# A nanobody against the helices and C-terminal loop of an ArsR/SmtB regulator

A histidine sits in the loop that follows the target's last helix, offering a ring to pack against and nitrogens for hydrogen bonding. The target is an ArsR/SmtB family metalloregulatory transcription factor from Rhizobiaceae, and the binder is a nanobody. None of these binders has been made or assayed; all structures and binding effects are computed.

Target: MRDDPGSVFNEPALFLQALANGRRLHVLTLLNQAEWDVTSLAAAVGLSQSALSQHLAKLKAAGLVTIRREAQTIWYRCNSKAVNDILMLLALKFHVPADTSEAA

Starting nanobody: QVQLVESGGGLVQAGGSLRLSCAASGSTSSIDLMGWYRQAPGKQRDFLAVISTSGSDLYADSVKGRFTISRDNAKNTAYLQMNSLKVEDTAVYYCAAMSLFRLYLSYWGQGTQVTVSS

In silico complex, binder last:
């Protein structure tokens, strides 16, 4: 561990590990656009509040989300430029044309 | 549910400039990314530039420094300013938008022709 040439990669690897989950990518996409409380965010991503809270804890531990308390509500946000840039690259790589999937 | 209409294409001499516009209509409140691609005859469609609602942008290396993307969120319109045009920039230019509703859904315009003559 000491004087390990690979240690410069540990922080980048942990950052990518925090993003390596489809639910967390969806959560970060929403949090990059606006503040969300747990109840509304869970509904938006289709998770129970307890499942979302576990994902938010991982993102918070990685330093990727911030909180703001207002009365009895906790508001989450992601202002990371690095996350924004990664999400942009993922959208450019993996987008699918919308006209093939929409049924009335 | 999002329609994109490009305008501003045409014929321009090499070294010249052209400004493309892309107006979005329909369910536009869900759009996060707007961008530009191009397709030359016999080639694959190439990415050029993309810009987010917050103004963060990304450019293909081939056009960085010559092309500038911008957007007017109030008009739901993205722009591509193309300077120092070259004959190899001749292509059909397509506007694209990506919805917040599904991170990876994209909408496309019909394209506008840009022809650069020497």
């Amino acid at each position: 561990m000491r004087d390990d040439p690979g240690s410069v990669f540990n922080e980048p690897a942990l950052f990518l590990q925090a993003l390596a989950n489809g639910r967390r990518l969806h959560v970060l996409t929403l949090l990059n656009q606006a503040e969300w409380d747990v109840t509304s965010l869970a509904a938006a991503v289709g998770l129970s509040q307890s499942a979302l809270s576990q994902h938010l804890a991982k993102l918070k531990a990685a330093g990727l989300v911030t909180i703001r308390r207002e009365a009895q509500t906790i508001w989450y946000r992601c202002n990371s430029k690095a996350v924004n840039d990664i999400l942009m690259l993922l959208a450019l790589k993996f987008h699918v044309p919308a006209d093939t999937s929409e049924a009335a | 549910q999002v329609q994109l209409v490009e305008s501003g294409g045409g014929l321009v001499q090499a070294g010249g400039s052209l400004r493309l516009s892309c107006a979005a209509s329909g369910s536009t409140s869900s759009i996060d990314l707007m961008g530009w691609y191009r397709q030359a005859p016999g080639k694959q469609r190439d990415f050029l530039a993309v810009i987010s609602t917050s103004g963060s942008d990304l450019y293909a290396d081939s056009v960085k420094g010559r092309f500038t993307i911008s957007r007017d969120n109030a008009k739901n319109t993205a722009y591509l300013q193309m300077n120092s045009l070259k004959v190899e920039d001749t292509a059909v230019y397509y506007c694209a938008a990506m919805s917040l509703f599904r991170l990876y859904l994209s909408y496309w315009g019909q394209g506008t022709q840009v022809t650069v003559s020497s």

Nanobody numbering is sequential, not Kabat or IMGT. At the start, CDR3 runs along target His95 to Ala98, pairing backbone to backbone, while CDR1, CDR2 and the framework meet helical residues, including target Gln33, Met88 and Leu92. Each mutant carries substitutions in the nanobody and is compared with the incumbent, the best design so far.

## CDR3 along the histidine loop

In M98H/Y104G, the original Met98 rests on target Ala91, Leu92 and His95. Binder Tyr104 covers target Leu90, Ala91, Phe94 and His95, with its backbone bonded to Val96. The pair is predicted to impair binding severely. No reliable pose emerges, perhaps because glycine removes the ring and loosens the paired backbone.

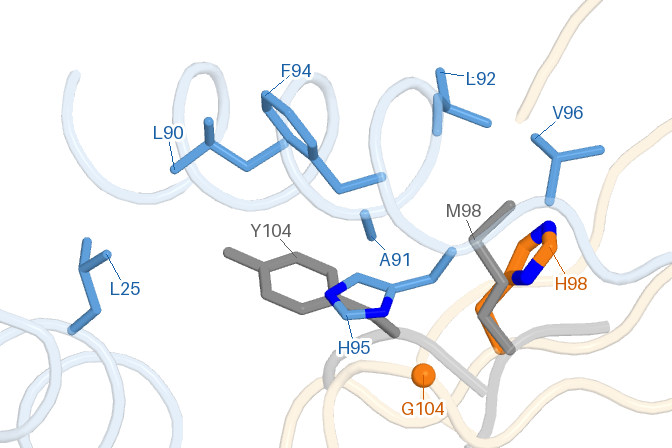
Y104G and M98H near target Ala91, Leu92 and His95, with old side chains gray, new ones orange and target residues blue. Only one of the repeated predictions is pictured each time, with dashes for its possible hydrogen bonds; some don't hold up in repeat predictions, and the text doesn't count them.

M98A/L100N/Y104L/S106K revisits both positions and adds Leu100, which touches target Gln33, and Ser106, which hydrogen-bonds to target His95 and the loop backbone. Again the prediction is greatly impaired binding. The complex is too uncertain to interpret, though lost hydrophobic bulk and a long lysine at a close polar contact are plausible costs.

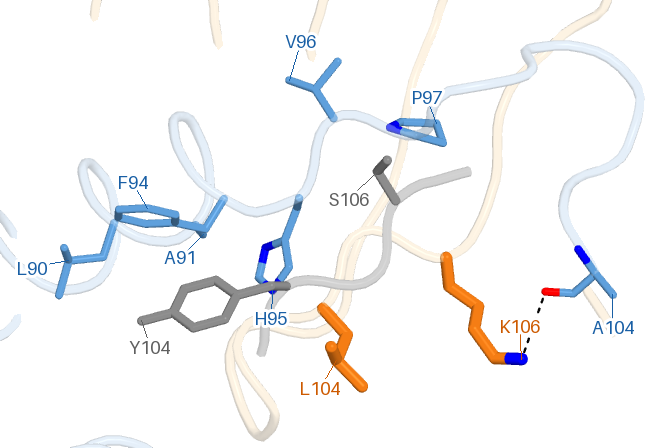
S106K and Y104L beside target Ala91, His95 and Val96.

## CDR1 and CDR2 against the helices

D32Y/R102L replaces an aspartate hydrogen-bonded to target Gln33 and an arginine with no consistent partner. This is predicted to improve binding, and the mutant becomes the incumbent. Binder Tyr32 lies across target Thr29, Gln33, Leu87, Met88 and Ala91 and hydrogen-bonds to the Met88 backbone, while binder Leu102 only grazes target His26. A ring bridging two helices is the likelier source of the gain, although it is not tested alone.

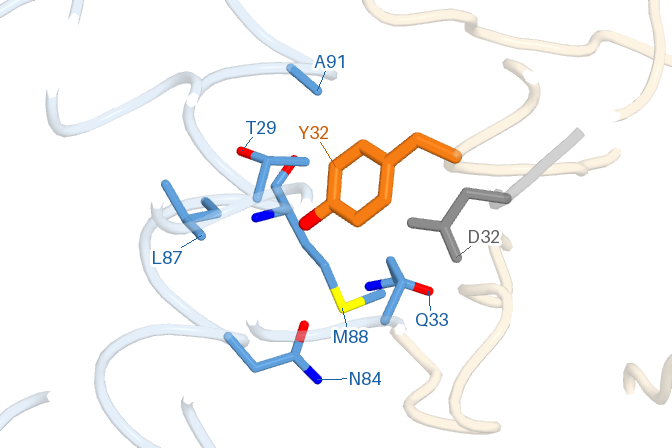
D32Y among target Thr29, Gln33, Leu87, Met88 and Ala91.

Y32V/L33V changes that bridging tyrosine and the neighboring leucine, which leans on target Met88. It is predicted to impair binding sharply. The model cannot place the nanobody with confidence; the valines are probably too short to fill the same space.

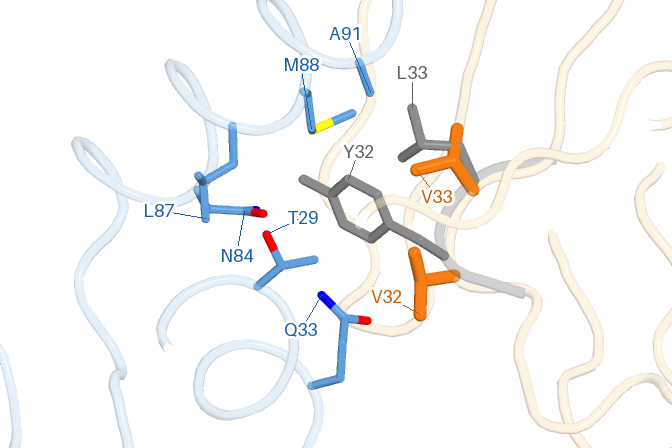
Y32V and L33V, laid onto the earlier pose, near target Gln33 and Met88.

Next comes L58I/L100K/Y104S/S106R. Binder Leu58 contacts target Met88 and Leu89, binder Leu100 now sits by target His26 and Thr29, and the other two line the histidine loop. Predicted binding is heavily impaired, with no dependable pose. Ring loss at binder position 104 recurs, but two new positive charges could also contribute.

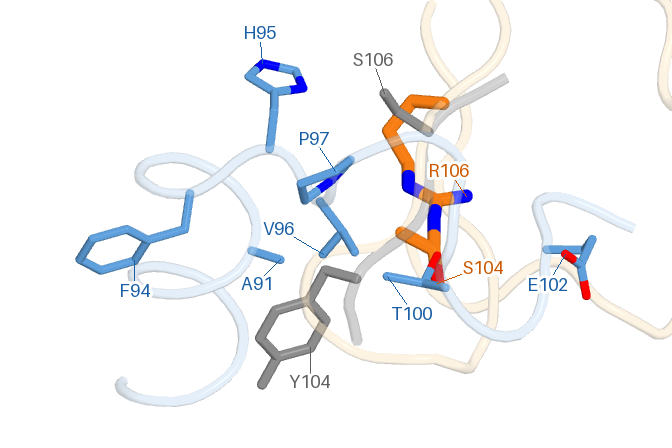
Y104S and S106R beside target Ala91, His95 and Val96.

In S52D/D57T/M98L/L105V, binder Ser52 starts against target Met88 and Asp57 just brushes it. Binder Met98 holds its original contacts, and Leu105 rests on target Ala98. The set is predicted to improve binding and is carried forward. Binder Asp52 hydrogen-bonds to target Gln33 and Asn84, whose amides suit a carboxylate and may explain the gain. The other three add no partners. Elsewhere, binder Tyr37 bonds to target His95, the Leu100 backbone to target His26, and Phe101 reaches target Leu30, while Tyr32 loses its packing on the last helix.

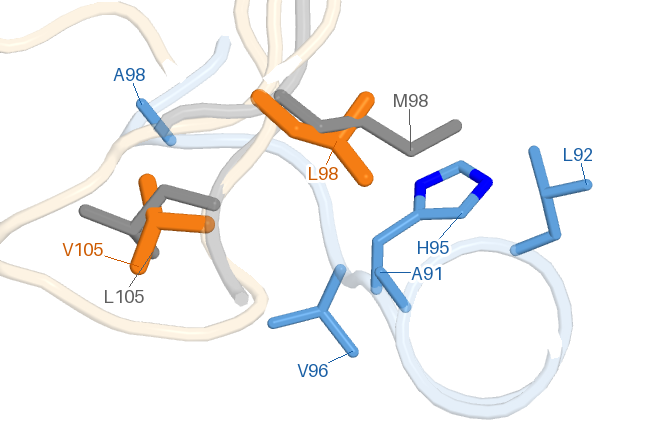
M98L and L105V near target Ala91, His95 and Ala98.

## The rim of the interface

S56A/V105T/Y107F alters a serine skimming target Asn84 and Met88, plus two residues resting on target Ala98. Predicted binding is essentially unchanged, so the incumbent stays. The contacts persist too, suggesting that these positions tolerate conservative changes.

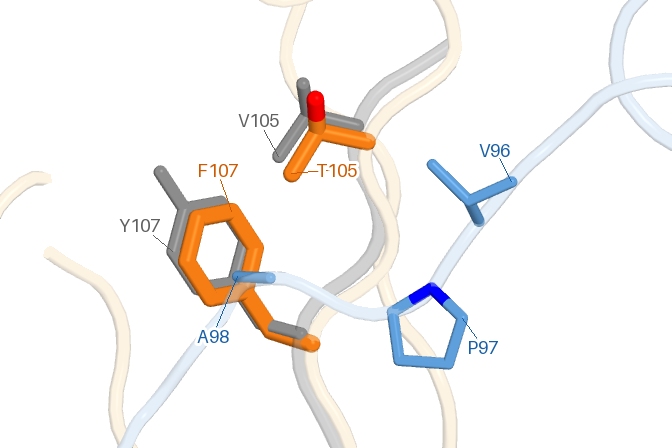
V105T and Y107F beside target Pro97 and Ala98.

L33Y/F101M replaces the leucine on target Met88 and a phenylalanine touching target Leu30, Trp36 and Ala44. The model predicts a large impairment of binding. The pose shifts: binder Tyr33 reaches target Met88 and Ala91, Met101 finds no stable partner, and CDR2 loses contacts with target Gln33. The bulkier tyrosine may be pushing the nanobody out of register.

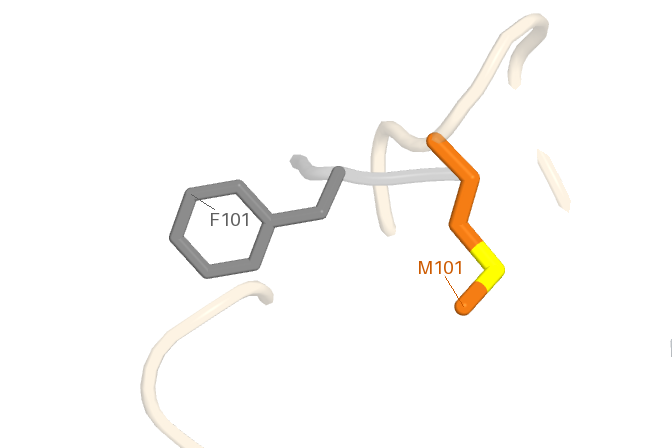
F101M, with the old binder laid onto the new pose and no target residue near enough to draw.

S56N/F101L/L103P/Y104W changes the same serine and phenylalanine, a leucine on target His26 and Thr29, and the tyrosine now on target Leu90, Ala91 and Phe94. Together they are predicted to improve binding, giving a new incumbent. Binder Trp104 covers target Leu90, Ala91 and His95 and keeps the Val96 backbone bond; its broad indole plausibly suits that surface. Binder Asn56 meets target Asn84, and Pro103 meets His26. Binder Leu101 makes only glancing contacts and Tyr37 loses its hydrogen bond, so neither earlier interaction seems essential.

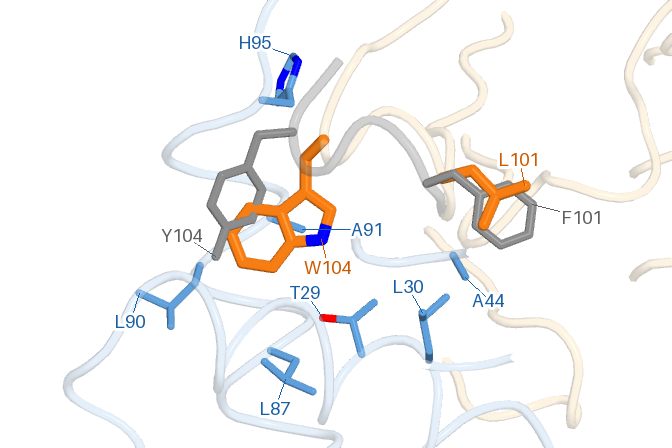
Y104W and F101L with target Leu30, Leu90, Ala91 and His95.

## Around target Gln33 and Asn84

D52F/N56E replaces the aspartate linking target Gln33 and Asn84, and the asparagine against Asn84. A steep impairment of binding is predicted. Both new side chains touch target Met88, but binder Phe52 cannot make the hydrogen bonds, and Glu56 approaches target Asp85, where like charges probably repel.

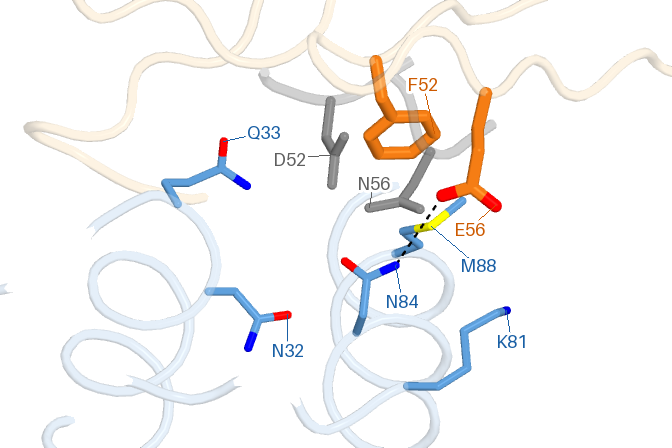
D52F and N56E near target Gln33, Asn84 and Met88.

Y32S/L100W/Y107R involves the tyrosine on target Thr29 and Gln33, the leucine on target Thr29, Leu30 and Gln33, and the tyrosine on target Ala98. It is predicted to impair binding greatly. In a shifted pose, binder Ser32 loses steady contact and Arg107 merely grazes target Pro97. Binder Trp100 spreads from target Thr29 to Leu87, Leu90, Ala91 and His95, but CDR2 loses hydrogen bonds to target Gln33, which the extra packing apparently cannot repay.

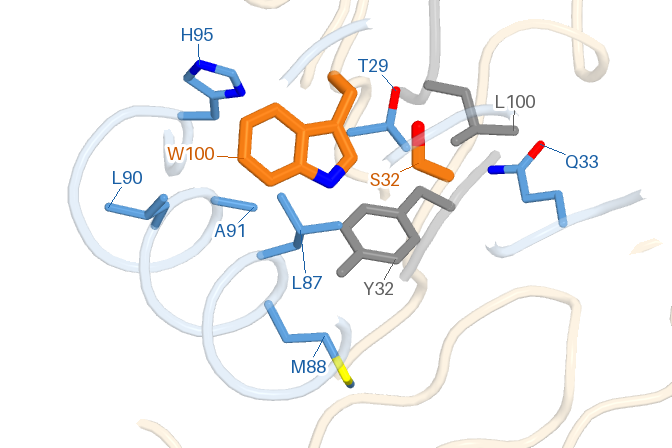
L100W and Y32S near target Thr29, Gln33, Leu87 and Ala91.

Y32T/D52N/V105L/S106T changes two partners of target Gln33 and two residues along the target's His95 to Ala98 stretch. Here too, predicted binding is badly impaired. The loop contacts survive and binder Thr32 still touches target Gln33. Binder Asn52, however, bonds only to target Asn84, and Thr53 loses its hydrogen bonds to Gln33, pointing to a weakened polar network.

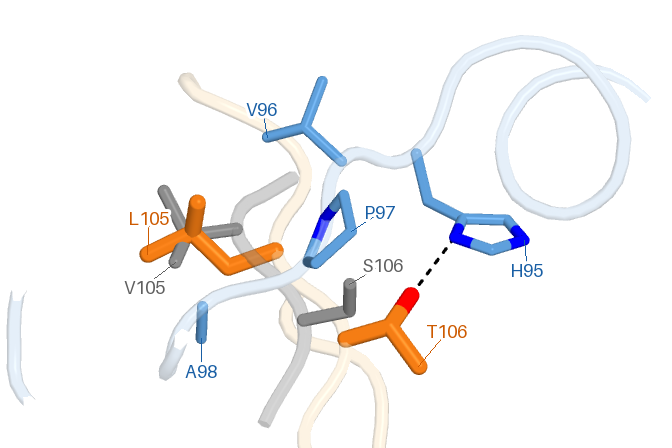
S106T and V105L along target His95, Val96 and Ala98.

D52N/N56L/P103N revisits that aspartate, along with the residues on target Asn84 and His26. The combination is predicted to impair binding substantially. Binder Asn52 keeps only its packing on target Met88, Leu56 lies against target Asn84, Asp85 and Met88, and Asn103 disengages. An amide seems a poor stand-in for the carboxylate, though D52N never appears alone.

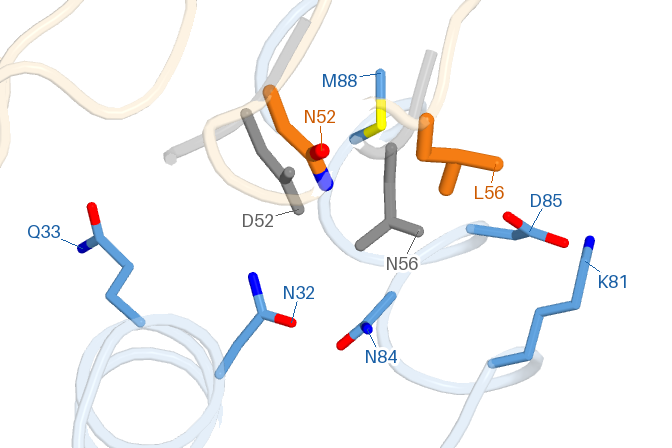
D52N and N56L near target Gln33, Asn84, Asp85 and Met88.

## Across the last helix and its loop

In L98V/S106T, the leucine initially contacts target Ala91 and His95, and the serine bonds to His95 and the loop backbone. This is predicted to impair binding, though less drastically. Binder Thr106 keeps the serine's contacts, while Val98 has no lasting ones. Either lost packing or the threonine's extra methyl could be responsible.

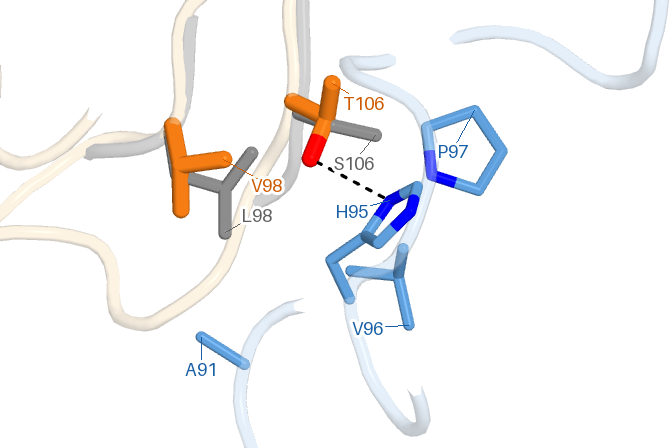
S106T and L98V beside target Ala91, His95 and Val96.

D52V/T53K/P103H/W104V replaces two hydrogen-bonding partners of target Gln33, the proline on target His26 and the tryptophan on target Leu90, Ala91 and His95. The predicted impairment of binding is severe, and no credible pose remains. Disturbing both the polar network and the aromatic contact is probably too much.

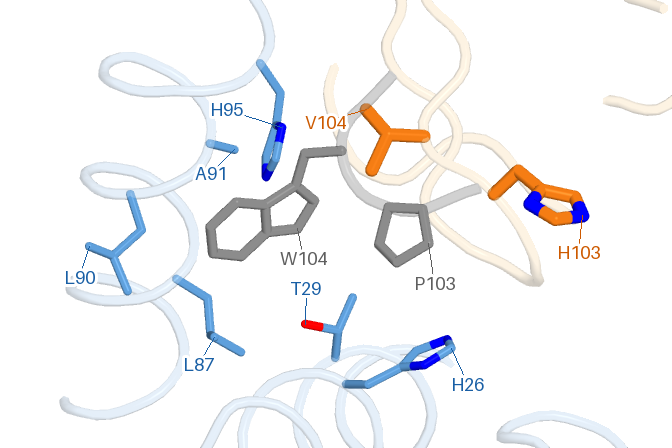
W104V and P103H near target His26, Leu90, Ala91 and His95.

S54T/L58K/L98V changes a serine loosely near target Gln33 and Arg77, a leucine skirting target Met88, Leu89 and Leu92, and the leucine on target Ala91 and His95. This mutant is predicted to improve binding and takes over as incumbent. Binder Thr54 settles on target Gln33, Lys58 meets target Leu92, presumably through its aliphatic stem, and Tyr32 bonds to the target's Met88 backbone. Binder Val98 hardly reaches target His95. Since L98V also appears in an impaired mutant, the CDR2 substitutions are the likelier contributors.

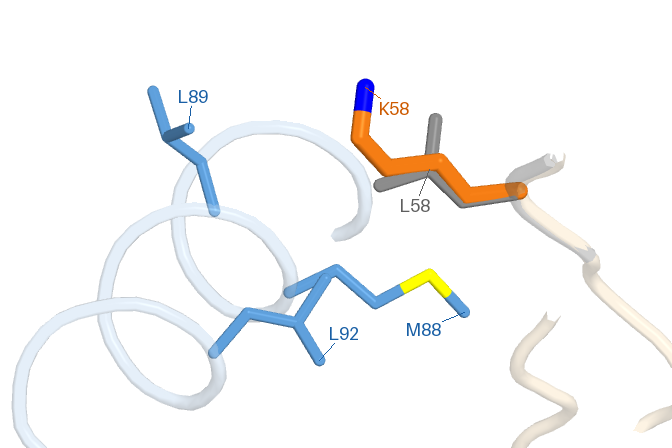
L58K beside target Met88, Leu89 and Leu92.

Y32H/T53D/V98S alters the tyrosine linking target Thr29, Gln33 and Met88, the threonine bonded to target Gln33, and the valine near target His95. It is predicted to impair binding profoundly, leaving no trustworthy pose. Histidine lacks tyrosine's reach, and a second carboxylate beside binder Asp52 may unsettle CDR2.

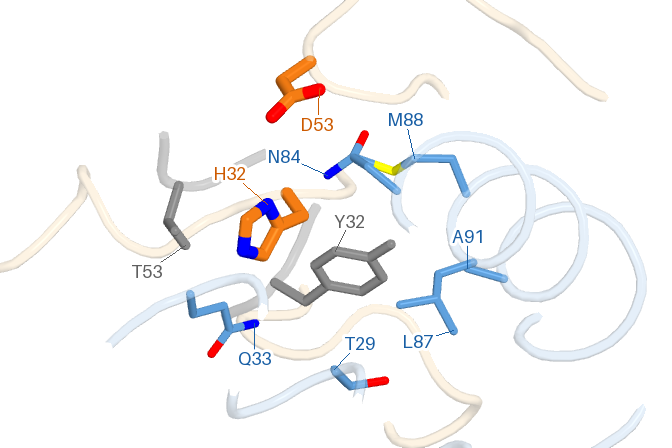
Y32H and T53D near target Thr29, Gln33 and Met88.

## What the target asks of a binder

The best design is the S54T/L58K/L98V mutant, which has a confidently modelled interface and is predicted to bind far better than the starting nanobody.

Final nanobody: QVQLVESGGGLVQAGGSLRLSCAASGSTSSIYLMGWYRQAPGKQRDFLAVIDTTGNTKYADSVKGRFTISRDNAKNTAYLQMNSLKVEDTAVYYCAAVSLLLPWVSYWGQGTQVTVSS

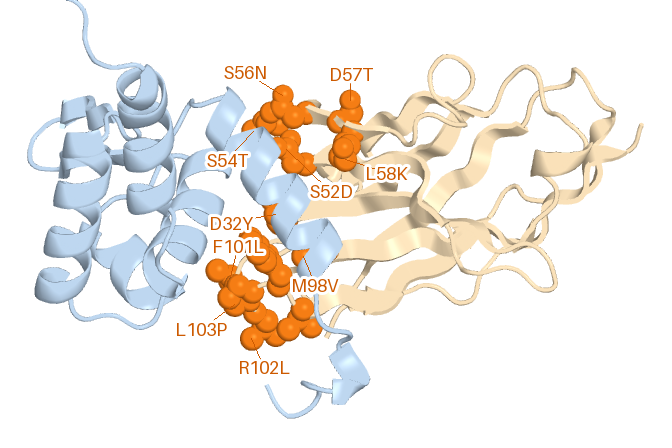
The final complex, with the target pale blue, the binder pale orange and side chains that differ from the start as orange spheres.

The predictions favor a large aromatic at binder position 104, covering target Leu90, Ala91 and His95. Serine is the preferred residue at binder position 106, within the backbone pairing to target Val96 and Ala98. On the helices, they favor binder Tyr32 spanning target Thr29, Gln33 and Met88, with Asp52 and Thr53 hydrogen-bonding to target Gln33 and Asp52 also reaching Asn84. Binder Leu33, Phe47 and Val50 supply hydrophobic cover for target Met88 and Leu92, and Leu100 does so for Thr29 and Leu30. Binder positions 105 and 107 accept conservative changes.

Because substitutions came in groups, these individual preferences are inferences. The predictions argue against smaller residues at binder positions 32 and 104, giving up Asp52, placing an acid near target Asp85, and adding bulky rings at binder positions 33 or 100, which accompany a shifted pose and lost contacts with target Gln33.